# Refining a nanobody against a DUF5606 domain-containing protein

The target is a DUF5606 domain-containing protein from Bacteroidota.

Target sequence: MSLDKILSIAGKPGLFRLITQARAGFVAESLLDGKRITVGLRNNVSVLSEIAIYTLDEELPLREVFLKIQVKEKGGKTAISHKSDKLKLEEYFFEVLPNYDEDRVYSSDIKKVVQWYNILHDNGIIDFSENGEEEGSEE

Starting nanobody, numbered sequentially along the chain: QLQLVESGGGLVQAGGSMRLSCAASGTIRHYQLGWHRQAPGKQRELVAKIILTITEYDDSVKGRFTISRDNTKNTVYLQMNSLKVEDTAVYYCAAERLFGAPAEYWGQGTQVTVSS

Here is the predicted structure of the unmutated complex.
Amino acid sequence: MSLDKILSIAGKPGLFRLITQARAGFVAESLLDGKRITVGLRNNVSVLSEIAIYTLDEELPLREVFLKIQVKEKGGKTAISHKSDKLKLEEYFFEVLPNYDEDRVYSSDIKKVVQWYNILHDNGIIDFSENGEEEGSEE
Amino acid sequence: QLQLVESGGGLVQAGGSMRLSCAASGTIRHYQLGWHRQAPGKQRELVAKIILTITEYDDSVKGRFTISRDNTKNTVYLQMNSLKVEDTAVYYCAAERLFGAPAEYWGQGTQVTVSS
Repeated sequence: MSLDKILSIAGKPGLFRLITQARAGFVAESLLDGKRITVGLRNNVSVLSEIAIYTLDEELPLREVFLKIQVKEKGGKTAISHKSDKLKLEEYFFEVLPNYDEDRVYSSDIKKVVQWYNILHDNGIIDFSENGEEEGSEE
Repeated sequence: QLQLVESGGGLVQAGGSMRLSCAASGTIRHYQLGWHRQAPGKQRELVAKIILTITEYDDSVKGRFTISRDNTKNTVYLQMNSLKVEDTAVYYCAAERLFGAPAEYWGQGTQVTVSS
């Protein structure tokens, strides 16, 4: 499944899969409990494939950060919980991405990355290679 | 720094159509893109926004306006149909980063005047 179809919706827990786009909004399905919701115009929505992480060099697509976590964890879930304290989250993320921009990547952002990786893992969305996304968008 | 430049504004008769363009100085791929407008004496208001393929519109323009983007040209568009006098405003293109530290970039604006 392509990250083009995976959404984060402000104020709503977890991640959602885009089901259908309608004129008045869209229908999304929770990756946590499978329930479907209708999302309106005023919700702040992020598509995971459009997210990039600030670094001291070039910004890095979230997909590549997930790949780095996957390599570190040998294909498993993270060794740290997203509920860990700020220092543990920051230490973990430094090991994943040593050049991340500490001034522009907040601990709350790191928490989301850890949580999202594990949600995706639990849902079998584990192909973070560039080919995996290309296969998801084949004609 | 992302720079945004609007074009395509001007004078149009009520019922007419107009297409606004917003050219970006770099990739727009990692931003929520939107059009806002500000009528004289009013607060700036969101008109339309787009993230990848997801589009959202203010109720006052729904069915008349269409936002789109071309990532290869780093350009976002606003097609405005069935224009009304109340659509008269300065239209601004905006790009907003939704992850990490906030970053928000605005164009200079383009005037749209709808005559009765």

All structures and binding effects here are computed predictions, not laboratory measurements.

## Round 1

Do the binder replacements L52→M and G100→W raise affinity?

Prediction: No, they reduce it sharply. Binder L52, in CDR2, rests against target D4, V47 and E50, while G100, in CDR3, skims target Y54, R104, Y106 and D109. The variant has no reliable binding position. Tryptophan may be too bulky, though the two effects cannot be separated. The start remains the working design.

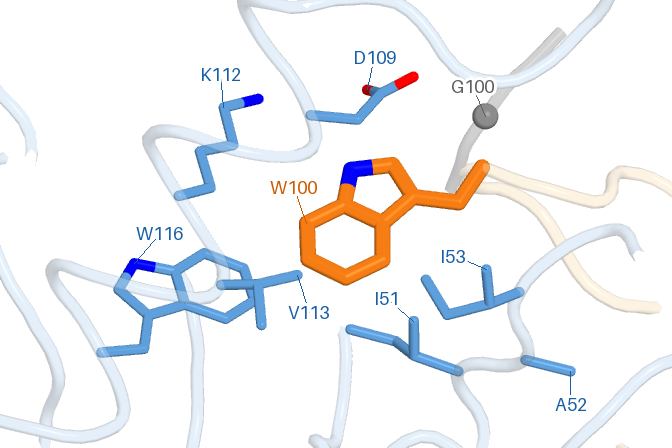
Binder G100→W near target I53, D109 and W116, with the old side chain gray, the new one orange and target residues blue. Here and below, any dashes link polar atoms that lie close in one sampled model; some don't hold up in repeat predictions, and the text doesn't count them.

## Round 2

Would R97→Y be a gain or a loss for binding?

Prediction: A large loss, so it is dropped. In CDR3, binder R97 forms a salt bridge with target E59 and hydrogen-bonds to target Y54 and the A52 backbone. Tyrosine lacks the positive charge, which may explain why the variant cannot be placed with confidence.

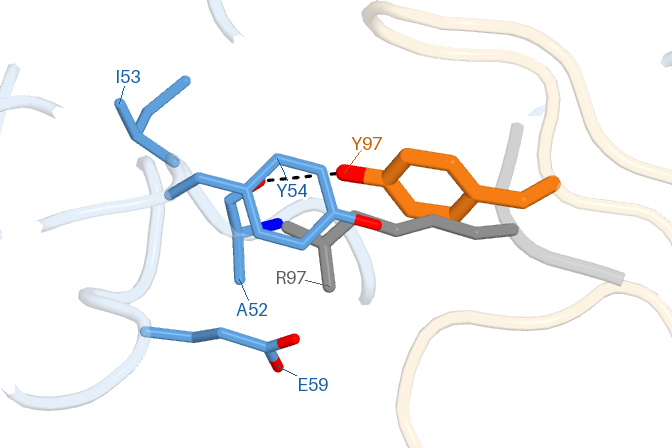
Binder R97→Y beside target A52, Y54 and E59.

## Round 3

Does the variant with R29→Q, Q32→W, K49→M and R97→W bind more tightly than the working design?

Prediction: No, binding is far weaker, and none is kept. Binder R29 and Q32 have only marginal contacts, but K49 hydrogen-bonds to the backbone of target N43, and R97 pairs with target E59. Methionine and tryptophan cannot take over those respective roles, although with no dependable complex the cause stays uncertain.

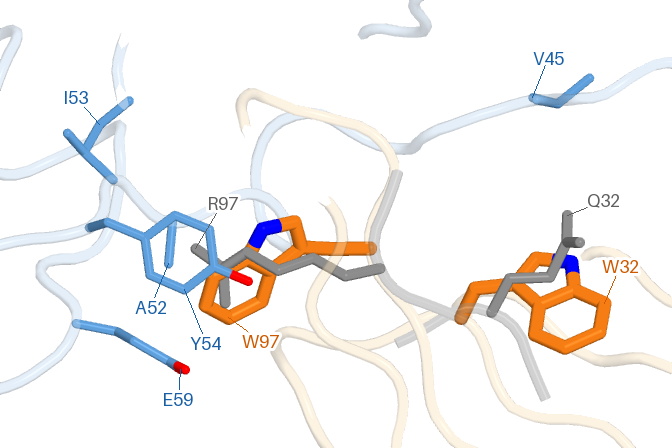
Binder R97→W and Q32→W with target V45, Y54 and E59.

## Round 4

Is the G100→R variant worse at binding than the working design?

Prediction: Yes, much worse, so glycine stays. This replacement alone leaves no convincing bound arrangement. Glycine's small size or backbone flexibility probably lets CDR3 lie close to target Y54, R104, Y106 and D109.

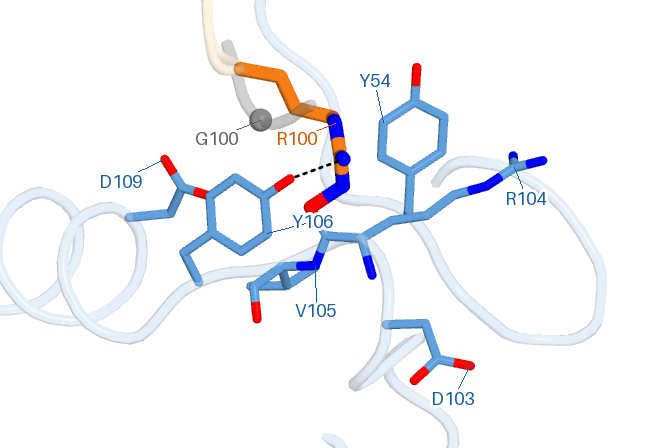
Binder G100→R among target Y54, R104, Y106 and D109.

## Round 5

Does the F99→G variant gain or lose affinity?

Prediction: It loses a great deal and is discarded. Binder F99, in CDR3, nestles among target I51, I53, D109, K112, V113 and W116. Removing the ring presumably empties this largely hydrophobic pocket, and the variant finds no clear seat.

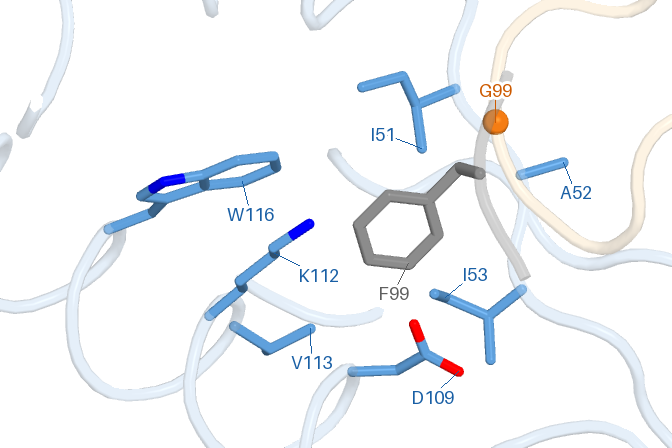
Binder F99→G with target I51, I53, V113 and W116.

## Round 6

Is the variant with T53→Q and A101→L expected to bind more strongly?

Prediction: No, it appears far weaker, with no reliable placement, and both are dropped. Binder T53 has no lasting contact, whereas A101 hydrogen-bonds through its backbone to target Y54 and R104 and sits against R104 and Y106. Leucine might pry those bonds apart, but it is not tested alone.

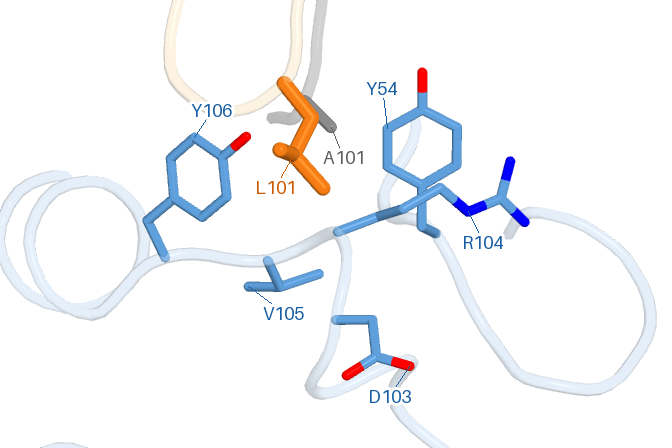
Binder A101→L, laid onto the earlier design's pose, near target Y54, R104 and Y106.

## Round 7

Do H30→Y and I51→A raise affinity?

Prediction: Yes, affinity improves, and both enter the working design. In CDR1, binder Y30 trades histidine's hydrogen bond to the target E50 backbone for packing against E50, while still touching target A52. Binder A51 gives up most of isoleucine's contact with target V45 and V47, and the neighbouring L52 backbone gains a hydrogen bond to target E50. The larger ring, a closer CDR2 approach or both may help.

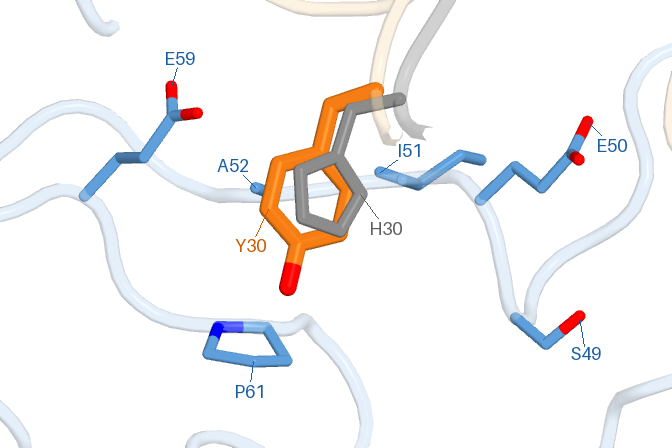
Binder H30→Y with target E50, A52, E59 and P61.

## Round 8

Would L52→N, T53→V, T55→D and R97→N together be a gain or a loss?

Prediction: A large loss, so the working design stands. No trustworthy complex emerges. The CDR2 replacements alter residues near target D4, Q21, L41 and E50. Short, neutral asparagine also cannot reproduce binder R97's salt bridge to target E59, a plausible contributor.

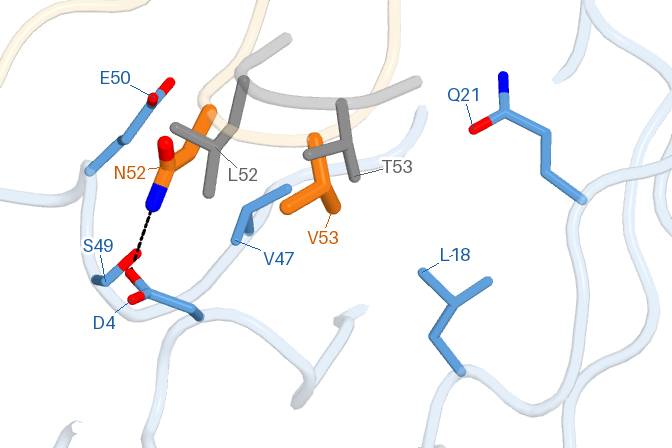
Binder L52→N and T53→V near target D4, Q21, V47 and E50.

## Round 9

Does the variant with Y30→R, A51→V, L52→H and L98→G bind more tightly?

Prediction: No, binding is weaker, and the set is dropped. Binder R30 loses tyrosine's packing against target E50, and G98 loses a faint contact with target S46. Binder V51 meets target V47, and H52 hydrogen-bonds to target D4 and E50, yet these contacts apparently fail to compensate.

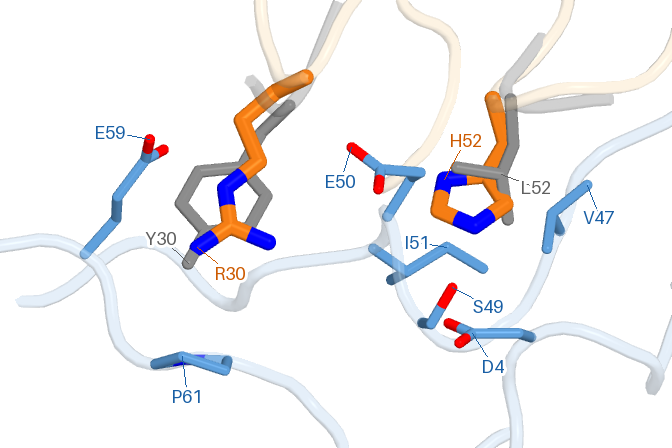
Binder L52→H and Y30→R with target D4, V47, E50 and E59.

## Round 10

Is the L52→G variant worse at binding than the working design?

Prediction: No, it is better, and it is carried forward. Glycine gives up packing against target D4, V47 and E50 but retains the backbone hydrogen bond to E50. Binder Y30, L46 and A51 gain contacts with target P61, R42 and L41, respectively. Removing the side chain may let the binder settle more closely.

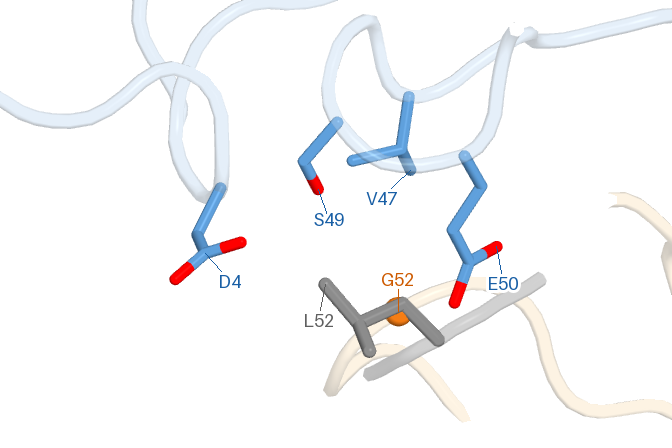
Binder L52→G beside target D4, V47 and E50.

## Round 11

Does the variant with R29→N and R97→Y gain or lose affinity?

Prediction: It loses affinity, so neither is kept. Binder position 29 remains peripheral. Binder Y97 preserves the contacts with target A52 and Y54, but target E59 loses both its salt bridge and its contact with binder Y30. The missing charge again seems to matter, despite a new hydrogen bond from the binder G100 backbone to target D109.

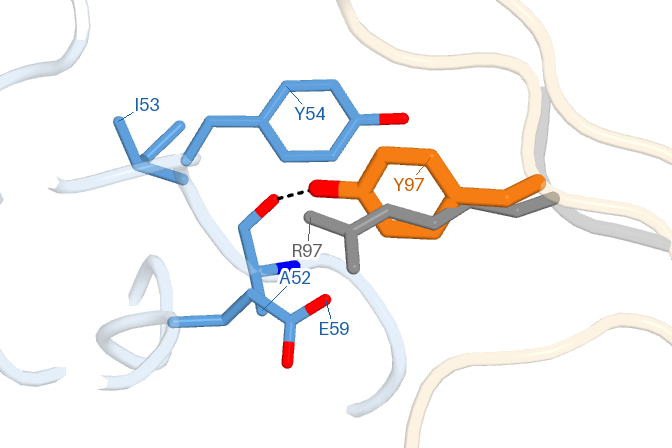
Binder R97→Y with target A52, I53, Y54 and E59.

## Round 12

Is the L98→P variant expected to bind more strongly?

Prediction: No, it appears comparable, and leucine stays. Proline exchanges packing against target N44 for glancing contacts with target S46, E50 and I51, while binder L46 leaves target R42. The lost contacts seem to count for little.

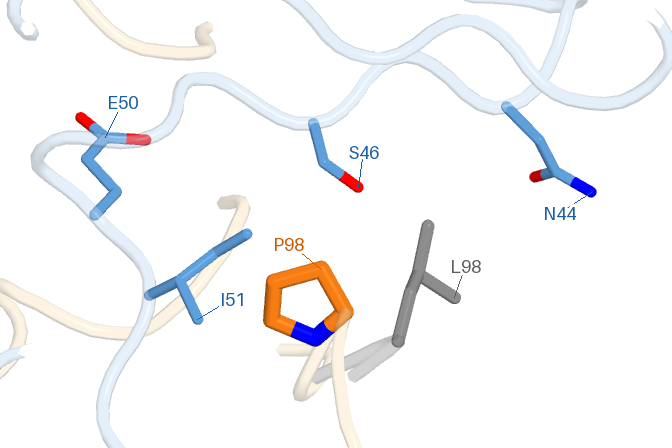
Binder L98→P near target N44, S46, E50 and I51.

## Round 13

Do I50→S and G100→D raise affinity?

Prediction: No, they reduce it, and both are dropped. Binder S50 loses a slight contact with target L41. Binder D100 presses against target I53 and Y54 and hydrogen-bonds to the Y54 backbone, but brings its negative charge close to target D109. Repulsion may outweigh those gains, although serine and shifted contacts elsewhere could also contribute.

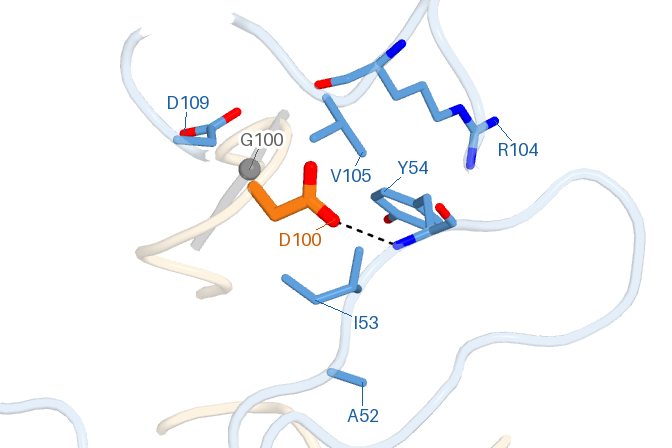
Binder G100→D among target I53, Y54 and D109.

## Round 14

Would R29→T, T55→P, E56→F and E96→V together be a gain or a loss?

Prediction: A gain, and all join the working design. In CDR2, binder P55 swaps a backbone hydrogen bond to target Q21 for packing against target F26. Binder F56 loses glutamate's hydrogen bond to the target L41 backbone but covers target F26 and V39 as well as G40 and L41. Nonpolar rings plausibly suit this hydrophobic patch, though no replacement is isolated.

Nearby packing shifts, and binder K49 gains hydrogen bonds to the target L41 and N43 backbones. Binder positions 29 and 96 make little or no contact before or after.

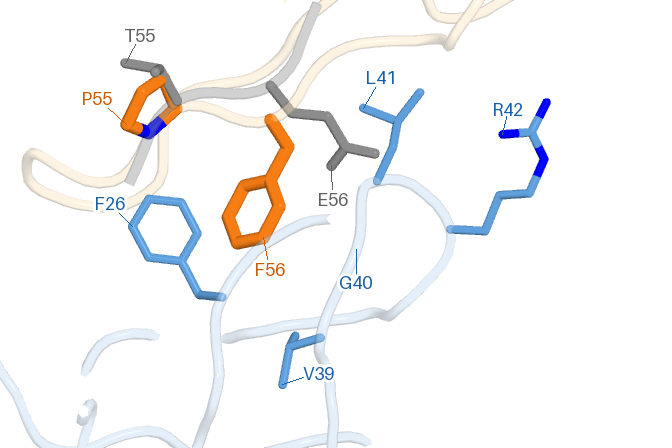
Binder E56→F and T55→P with target F26, V39, G40 and L41.

## Round 15

Does the variant with Y31→I and Y57→F bind more tightly?

Prediction: No, binding is essentially unchanged, so neither is adopted. Binder positions 31 and 57 only graze target E50 and L41, respectively, with either side chain. Binder Y30 loses contact with target E59 at no evident cost.

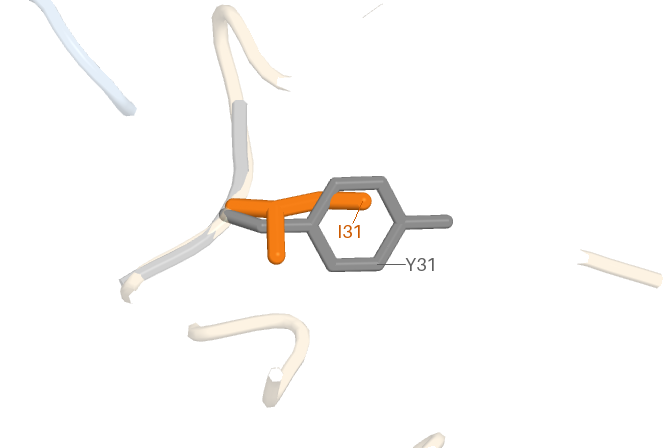
Binder Y31→I, with no target residue close enough to draw.

## What this target wants

The best design carries R29→T, H30→Y, I51→A, L52→G, T55→P, E56→F and E96→V. It is predicted to bind far better than the start, with a confidently modelled interface.

Final sequence: QLQLVESGGGLVQAGGSMRLSCAASGTITYYQLGWHRQAPGKQRELVAKIAGTIPFYDDSVKGRFTISRDNTKNTVYLQMNSLKVEDTAVYYCAAVRLFGAPAEYWGQGTQVTVSS

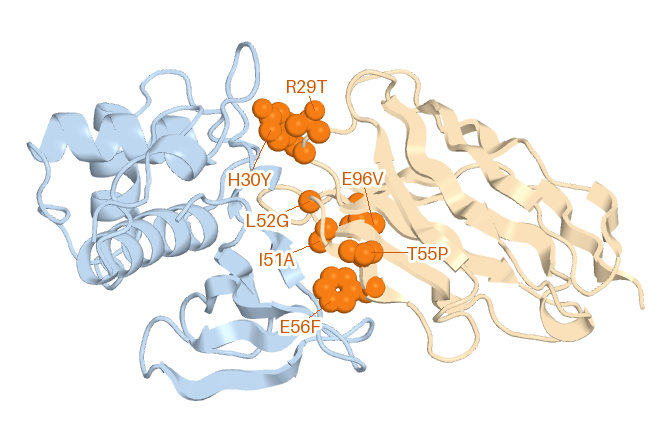
The final complex, with the target pale blue, the binder pale orange and side chains that differ from the start as orange spheres.

In CDR3, the predictions favor an aromatic F99 in the pocket around target I51, I53 and W116, and a positive R97 facing target E59. They also favor small residues at binder positions 100 and 101, where the backbone approaches target Y54 and R104.

In CDR2, they favor glycine at 52, the only improvement tested alone. Grouped replacements support a small A51, nonpolar P55 and F56 over the target patch around F26 and L41, and, in CDR1, an aromatic Y30 against target E50 and A52. Binder K49 adds hydrogen bonds to the target backbone, and framework R69 forms a salt bridge with target E50.

The predictions argue against removing the binder's ring at 99, neutralizing 97, or putting bulk or negative charge at 100.